Student: The target is a bacterial DUF3037 domain-containing protein: MTYDYAVIRLVPRVDRGEFINVGVILSSSATGFLKTKIHVNEARVLAFDPKADLESMRATLNAIPLICEGGNLAGDLGKLPLRERFHWLTAPRSSSVQTSPVHSGRCRDLQLALDDVFAKMVL

The starting nanobody, numbered sequentially, is: QVQLQESGGGLVQAGGSLRLSCAASGSISSLDIMGWYRQAPGKLRELVAAITKRGLTLYADSVKGRFTISRDNAKNTVYLQMNSLKAEDTAVYYCNAFRFSGRRIYNYWGQGTQVTVSS

The predicted pose of the binder on its target:
Amino acid sequence: MTYDYAVIRLVPRVDRGEFINVGVILSSSATGFLKTKIHVNEARVLAFDPKADLESMRATLNAIPLICEGGNLAGDLGKLPLRERFHWLTAPRSSSVQTSPVHSGRCRDLQLALDDVFAKMVL
Amino acid sequence: QVQLQESGGGLVQAGGSLRLSCAASGSISSLDIMGWYRQAPGKLRELVAAITKRGLTLYADSVKGRFTISRDNAKNTVYLQMNSLKAEDTAVYYCNAFRFSGRRIYNYWGQGTQVTVSS
């Protein structure tokens, strides 16, 4: 199976562009797979930037799994097909929650691929 | 501008129940996700529960089976039914909401309501 993924990044100072990896979003439109795994080491984030708005960053991160589900959201975002929601999640932004560029891979099990990329890139 | 107003906090004995409410007001065409966070003294604010406009829910593991989030879209109000309360549930509970518009993410917080669970 072919999949796409991006790494979720916290960017406490958007103007500086420095970041910490905190998650992965992985998608396979052919199978209807769009899921995320997230882990935030709060002490590391605060050591990196003591002024980080962790409450709003964490709230934004917690919205990502719900956006992955899609059809249960309201408005135009909730109506988008899975591929378009992935593109929305991974679009370039000037915000404290961003992603890496999209990368592709092949696997036999999409959940295992998500777990492997997450362990490698975040843990 | 969106304002979130929590209510329903208070003092309750362990094993008891409380129901929190959060009403949204202001220029609110759509709130895509509403939810509850809590903060105990000396700790970071943590997720309790979130709900989408169409009813998909997300719960923290520590509250699954005890807490139920629900939403009345006509009233722009989210509720948290808290059953089987424990001392560790003592915290300030904050309402949270998101609106998504294009690539913009709008995030709103309430002022918080105190929940105290006595032994």

Tutor: Every structure and effect here is predicted, and none is measured.

Student: The first step makes Lys53→Ser and Arg54→Lys in the binder's CDR2. Lys53 touches target Ala74, while Arg54 hydrogen-bonds to the backbone of target Gly71 and Asn72. Is the effect on affinity positive, negative, or null?

Tutor: Strongly positive in the prediction, so this becomes the parent sequence. Ser53 hydrogen-bonds to the target's Ala74 backbone. Lys54 loses the Gly71 bond, keeps the Asn72 one, and lies along target Asn72, Leu73 and Ala74. The pair probably fits this loop more closely.

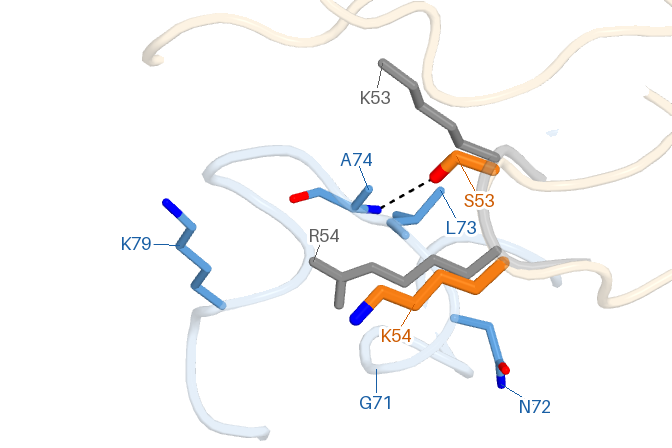
Lys53→Ser and Arg54→Lys by target residues 71–74, with old side chains gray, new ones orange and the target blue. Throughout, dashed lines are the polar contacts of just the one model drawn; the text follows the consensus of the predictions, so the two can differ.

Student: Binder Thr52 touches target Leu66, Asn72 and Leu73, and Ser53 bonds to Ala74. Would you expect Thr52→Glu with Ser53→Asn to destabilise the complex?

Tutor: Yes, it is likely much destabilised. No reliable binding arrangement emerges. Longer side chains may not fit against the loop.

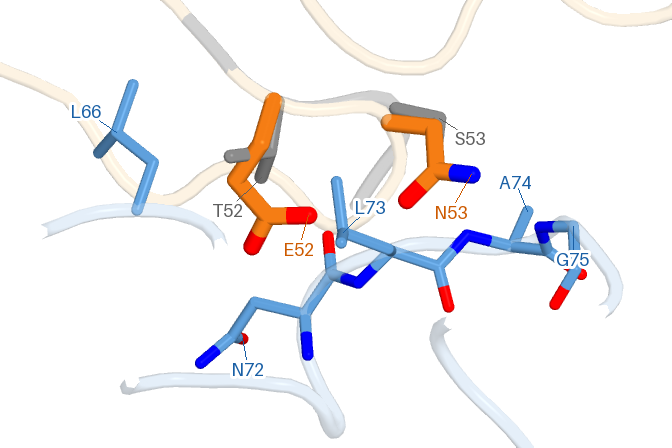
Thr52→Glu and Ser53→Asn overlaid on the parent pose, near target Leu66, Asn72 and Ala74.

Student: In CDR3, Ile105 rests against target Trp88 and Arg93. Is Ile105→Phe a gain-of-binding mutation?

Tutor: No, it is predicted to lose binding. The ring also reaches target Thr60, but CDR2 contacts rearrange and Ser53 loses its hydrogen bond. Extra bulk may nudge the whole binder.

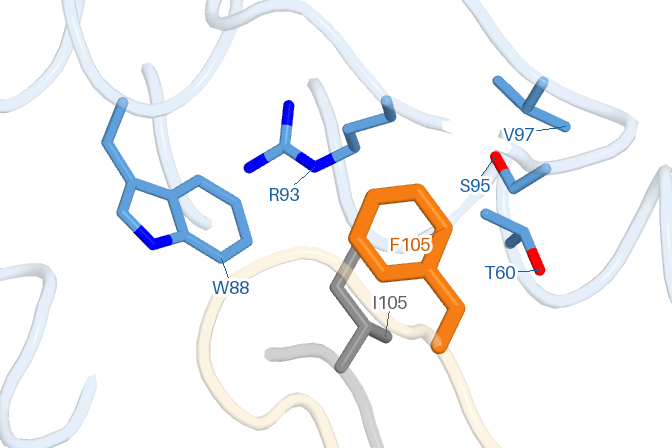
Ile105→Phe beside target Thr60, Trp88 and Arg93.

Student: Binder Phe100 nestles among target Ile67, Leu77 and Trp88. Which binds more strongly, Phe100→Tyr or the parent sequence?

Tutor: The parent, by a wide predicted margin. The variant cannot be placed with confidence, perhaps because this hydrophobic pocket accommodates a hydroxyl poorly.

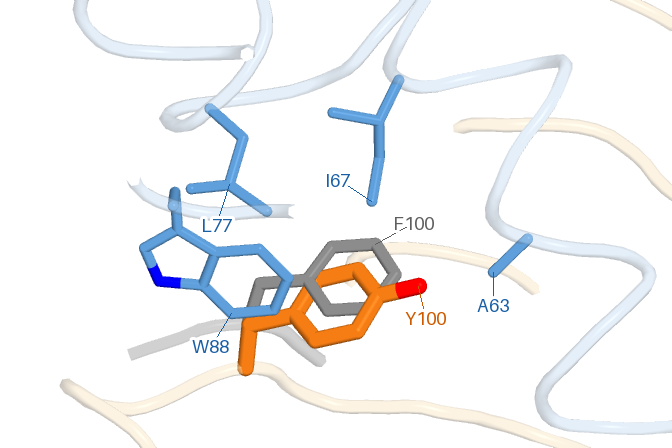
Phe100→Tyr among target Ile67, Leu77 and Trp88.

Student: Ile33 in CDR1 touches target Ala63 and Leu66, and binder Gly102 bonds through its backbone to target Trp88. Verdict on Ile33→Glu with Gly102→Ser?

Tutor: Highly detrimental, as modelled, with no dependable pose. Burying a charge against the nonpolar helix face could be costly, though either mutation may contribute.

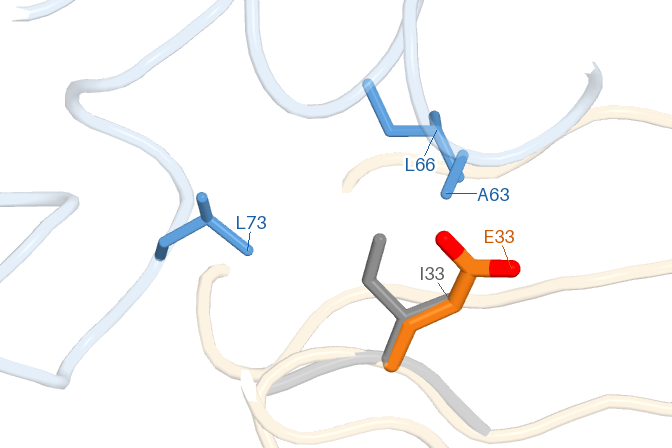
Ile33→Glu overlaid on the parent pose, near target Ala63, Leu66 and Leu73.

Student: Which way does Gly102→Val alone shift affinity, given that bond to target Trp88?

Tutor: Downward; affinity likely drops sharply. The bond survives and binder Ser101 adds another, so the contacts don't explain it. The loop may need glycine's backbone freedom.

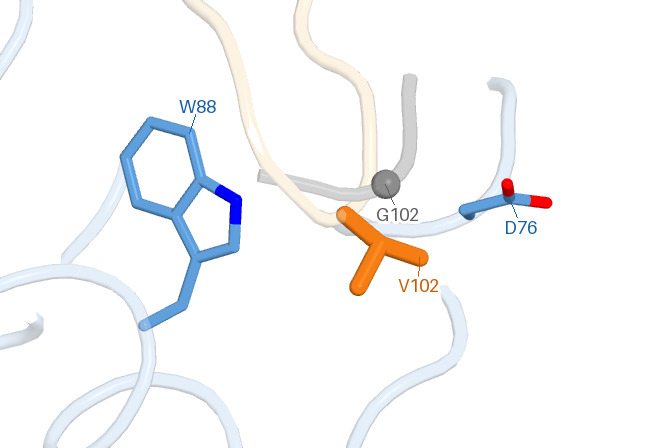
Gly102→Val near target Asp76 and Trp88.

Student: Phe100→Trp and Ile105→Glu change two binder residues touching target Trp88. Is the effect positive, negative, or null?

Tutor: Predicted to be strongly negative. Trp100 adds target Ala63, while Glu105 trades target Trp88 and Arg93 for Thr60 and a Ser95 hydrogen bond. The binder shifts and CDR2 loses hydrogen bonds, which probably outweighs the gains.

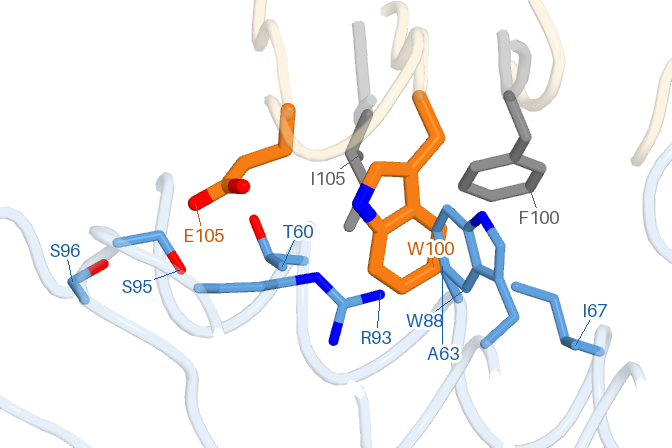
Phe100→Trp and Ile105→Glu near target Thr60, Ala63, Trp88 and Ser95.

Student: Would the subtler Ile105→Leu, beside target Trp88 and Arg93, destabilise the complex?

Tutor: Yes, a large loss of stability is expected. Leucine keeps Trp88 but loses Arg93, suggesting that isoleucine's shape matters as well as its greasiness.

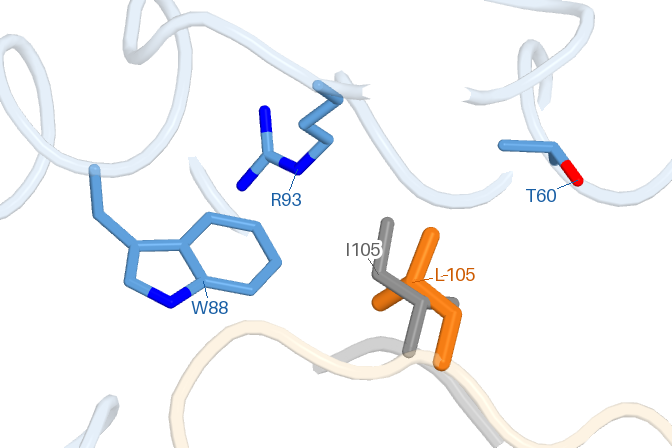
Ile105→Leu beside target Thr60, Trp88 and Arg93.

Student: Binder Thr52 and Ser53 bond to the target backbone at Asn72 and Ala74. Does Thr52→Asp with Ser53→Arg gain binding?

Tutor: No, predicted binding falls steeply, and the pose is uncertain. Small, neutral hydroxyl groups may suit this backbone better than charges.

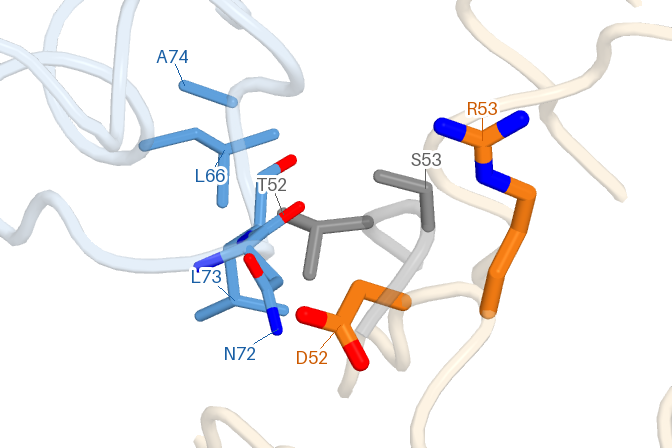
Thr52→Asp and Ser53→Arg near target Leu66, Asn72 and Ala74.

Student: Binder Phe100 fills its pocket, and Arg103 contacts target Ala91, Pro92 and Arg93. How does Phe100→Val with Arg103→Val rank against the parent sequence?

Tutor: The parent is predicted to bind more strongly. Val100 no longer reaches target Ile67, and Val103 keeps only the backbone bond to Arg93. Both may be too short, though their effects aren't separated.

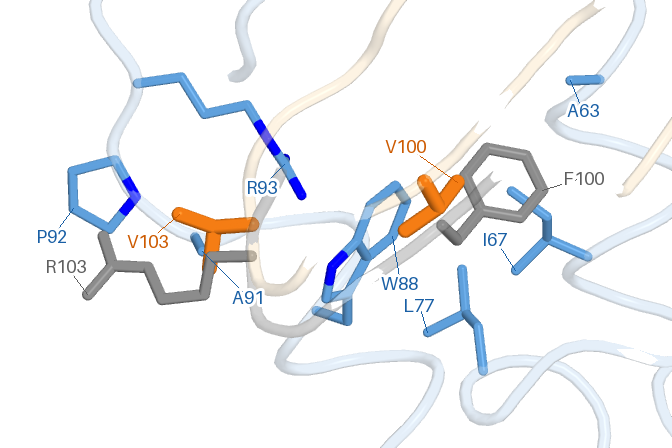
Phe100→Val and Arg103→Val near target Ile67, Trp88, Pro92 and Arg93.

Student: Verdict on Ile33→Val, where the binder meets target Ala63 and Leu66?

Tutor: Very detrimental in the prediction, leaving no trustworthy pose. Removing even one carbon may loosen the packing against this helix.

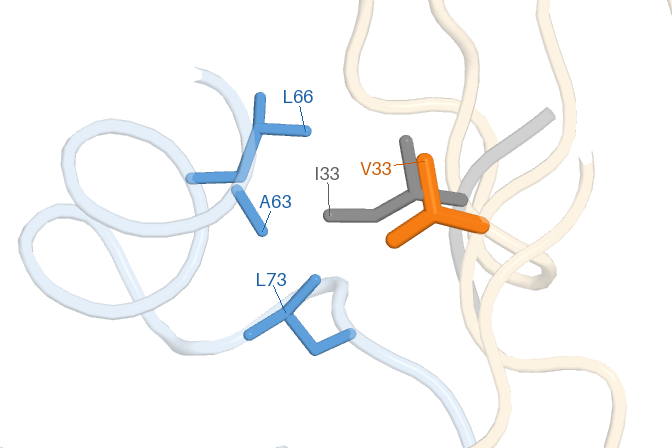
Ile33→Val beside target Ala63, Leu66 and Leu73.

Student: Binder Leu56 lies against target Leu66, Glu69 and Asn72, while Leu58 grazes target Asn62 and Leu66. Which way does Leu56→Ile with Leu58→Tyr move affinity?

Tutor: Far downward, as computed, with no clear placement. Altered branching at 56 or added bulk at 58 could spoil the fit.

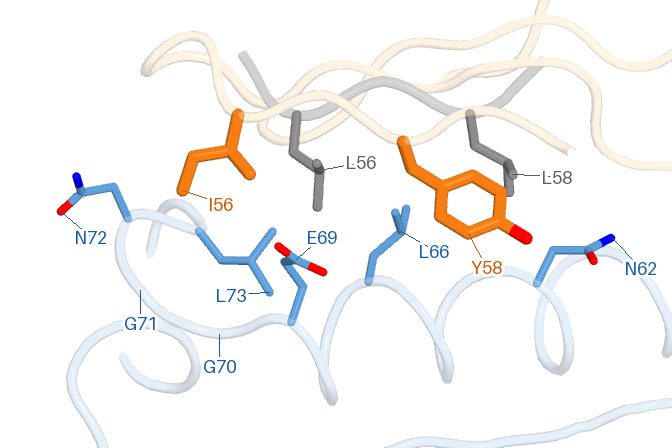
Leu56→Ile and Leu58→Tyr near target Asn62, Leu66, Glu69 and Asn72.

Student: Take Thr52→Glu alone, at the contact with target Leu66, Asn72 and Leu73. Positive, negative, or null?

Tutor: Strongly negative by prediction, and the pose is again unresolved. This mutation does harm without any change at 53, plausibly by forcing a charge between leucines.

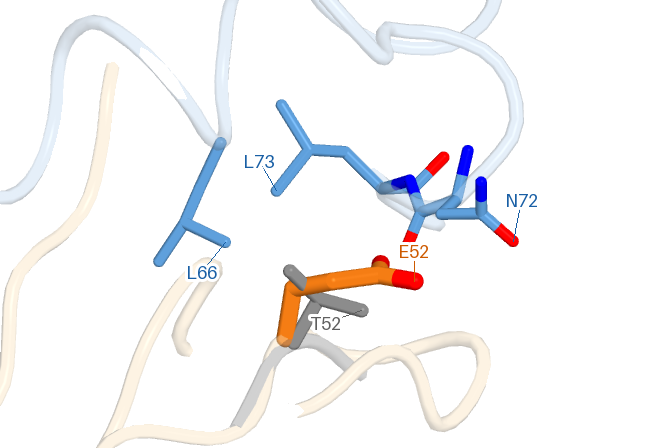
Thr52→Glu overlaid on the parent pose, near target Leu66, Asn72 and Leu73.

Student: Asn107 in CDR3 only brushes target Ser56. Would Asn107→Asp destabilise the complex?

Tutor: Yes, severe destabilisation is predicted, with no convincing pose. So light a contact hardly explains that, but the site may need a hydrogen-bond donor, which aspartate's side chain lacks.

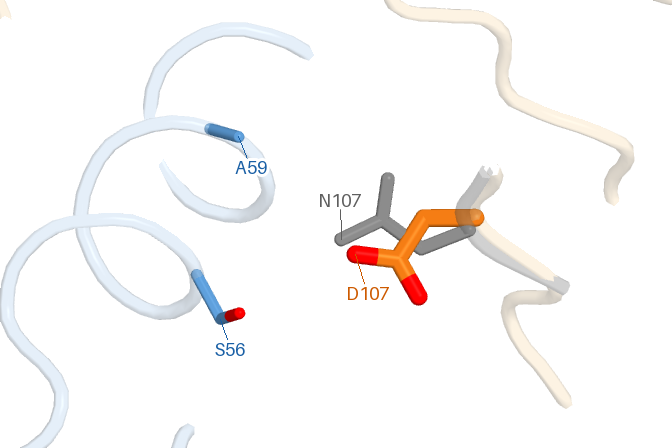
Asn107→Asp overlaid on the parent pose, near target Ser56 and Ala59.

Student: Asp32 in CDR1 skims target Leu73, Ala74 and Gly75, and binder Gly102 bonds to target Trp88. Is Asp32→Tyr with Gly102→Asp a gain-of-binding variant?

Tutor: No, it is expected to lose much of its binding, and its placement is unreliable. Losing glycine could be enough, so tyrosine's own effect is unknown.

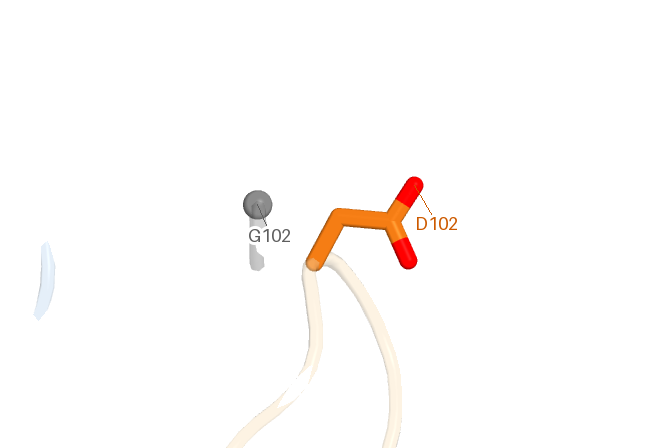
Gly102→Asp, with no target residue close enough to draw.

Student: Rank Asp32→Glu, at that same glancing contact with the target loop, against the parent sequence.

Tutor: The variant is predicted to be stronger and becomes the parent sequence. Glu32 leans on target Leu73 and hydrogen-bonds to the backbone of Ala74 and Gly75. The extra methylene apparently brings the carboxylate within reach.

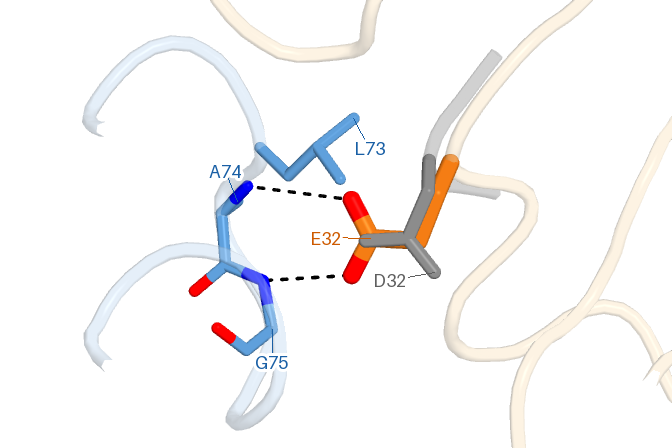
Asp32→Glu beside target Leu73, Ala74 and Gly75.

Student: Binder Glu32 now holds that loop, and Leu56 touches target Leu66, Glu69 and Asn72. Verdict on Glu32→Thr with Leu56→Val?

Tutor: Highly detrimental, as predicted, without a settled pose. Both side chains shorten, and either may fall short of its partners.

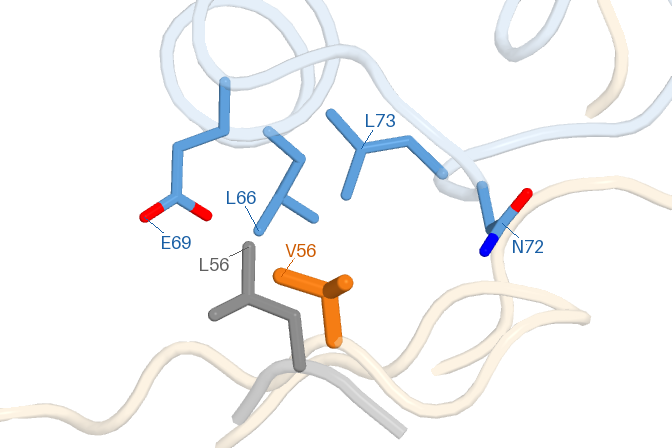
Leu56→Val near target Leu66, Glu69 and Asn72.

Student: In the current parent sequence, Asn107 hydrogen-bonds to target Ser56. Which way does Asn107→Gln shift affinity?

Tutor: Upward; predicted affinity rises, and the mutation is kept. Gln107 sits against Ser56, bonds to its backbone and also bonds to target Thr60. The longer neutral amide seems to span this turn of helix.

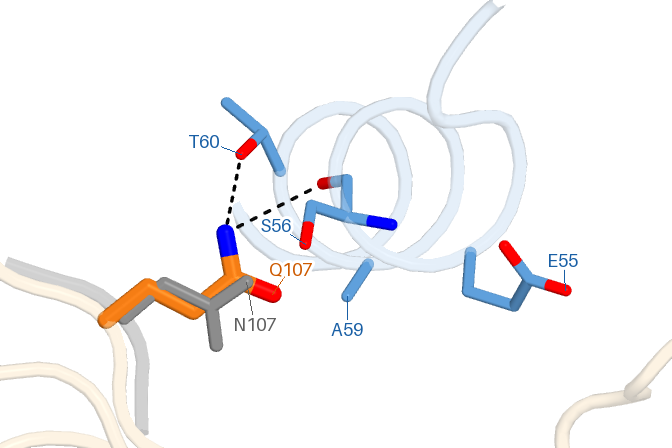
Asn107→Gln beside target Ser56, Ala59 and Thr60.

Student: Which design comes out best overall?

Tutor: The one carrying Asp32→Glu, Lys53→Ser, Arg54→Lys and Asn107→Gln, predicted to bind far better than the start, with a confidently modelled interface: QVQLQESGGGLVQAGGSLRLSCAASGSISSLEIMGWYRQAPGKLRELVAAITSKGLTLYADSVKGRFTISRDNAKNTVYLQMNSLKAEDTAVYYCNAFRFSGRRIYQYWGQGTQVTVSS

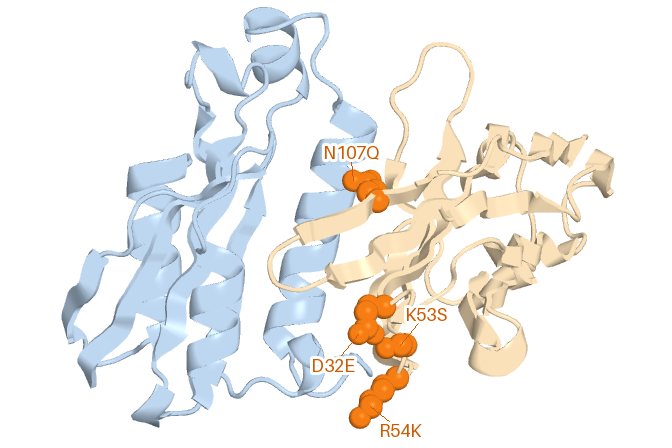
The final complex, with the target pale blue, the binder pale orange and mutated side chains as orange spheres.

Student: What does this target want from a binder?

Tutor: The predictions favor closely fitted hydrophobic side chains: binder Ile33 and Leu56 around target Leu66, Phe100 in the target's Ile67, Leu77 and Trp88 pocket, and Ile105 against target Trp88 and Arg93. Binder Tyr37, Phe98 and Trp109 cover the helix around target Ala59, though no step tests them.

Around that core, they favor polar groups with suitable reach. Binder Glu32, the small hydroxyl residues Thr52 and Ser53, and Lys54 engage the target loop from Asn72 to Gly75, while neutral Gln107 bridges target Ser56 and Thr60.

They argue against negative charge at binder positions 52 and 107, replacing Gly102, and reshaping the hydrophobic core, where even conservative swaps carry large predicted costs.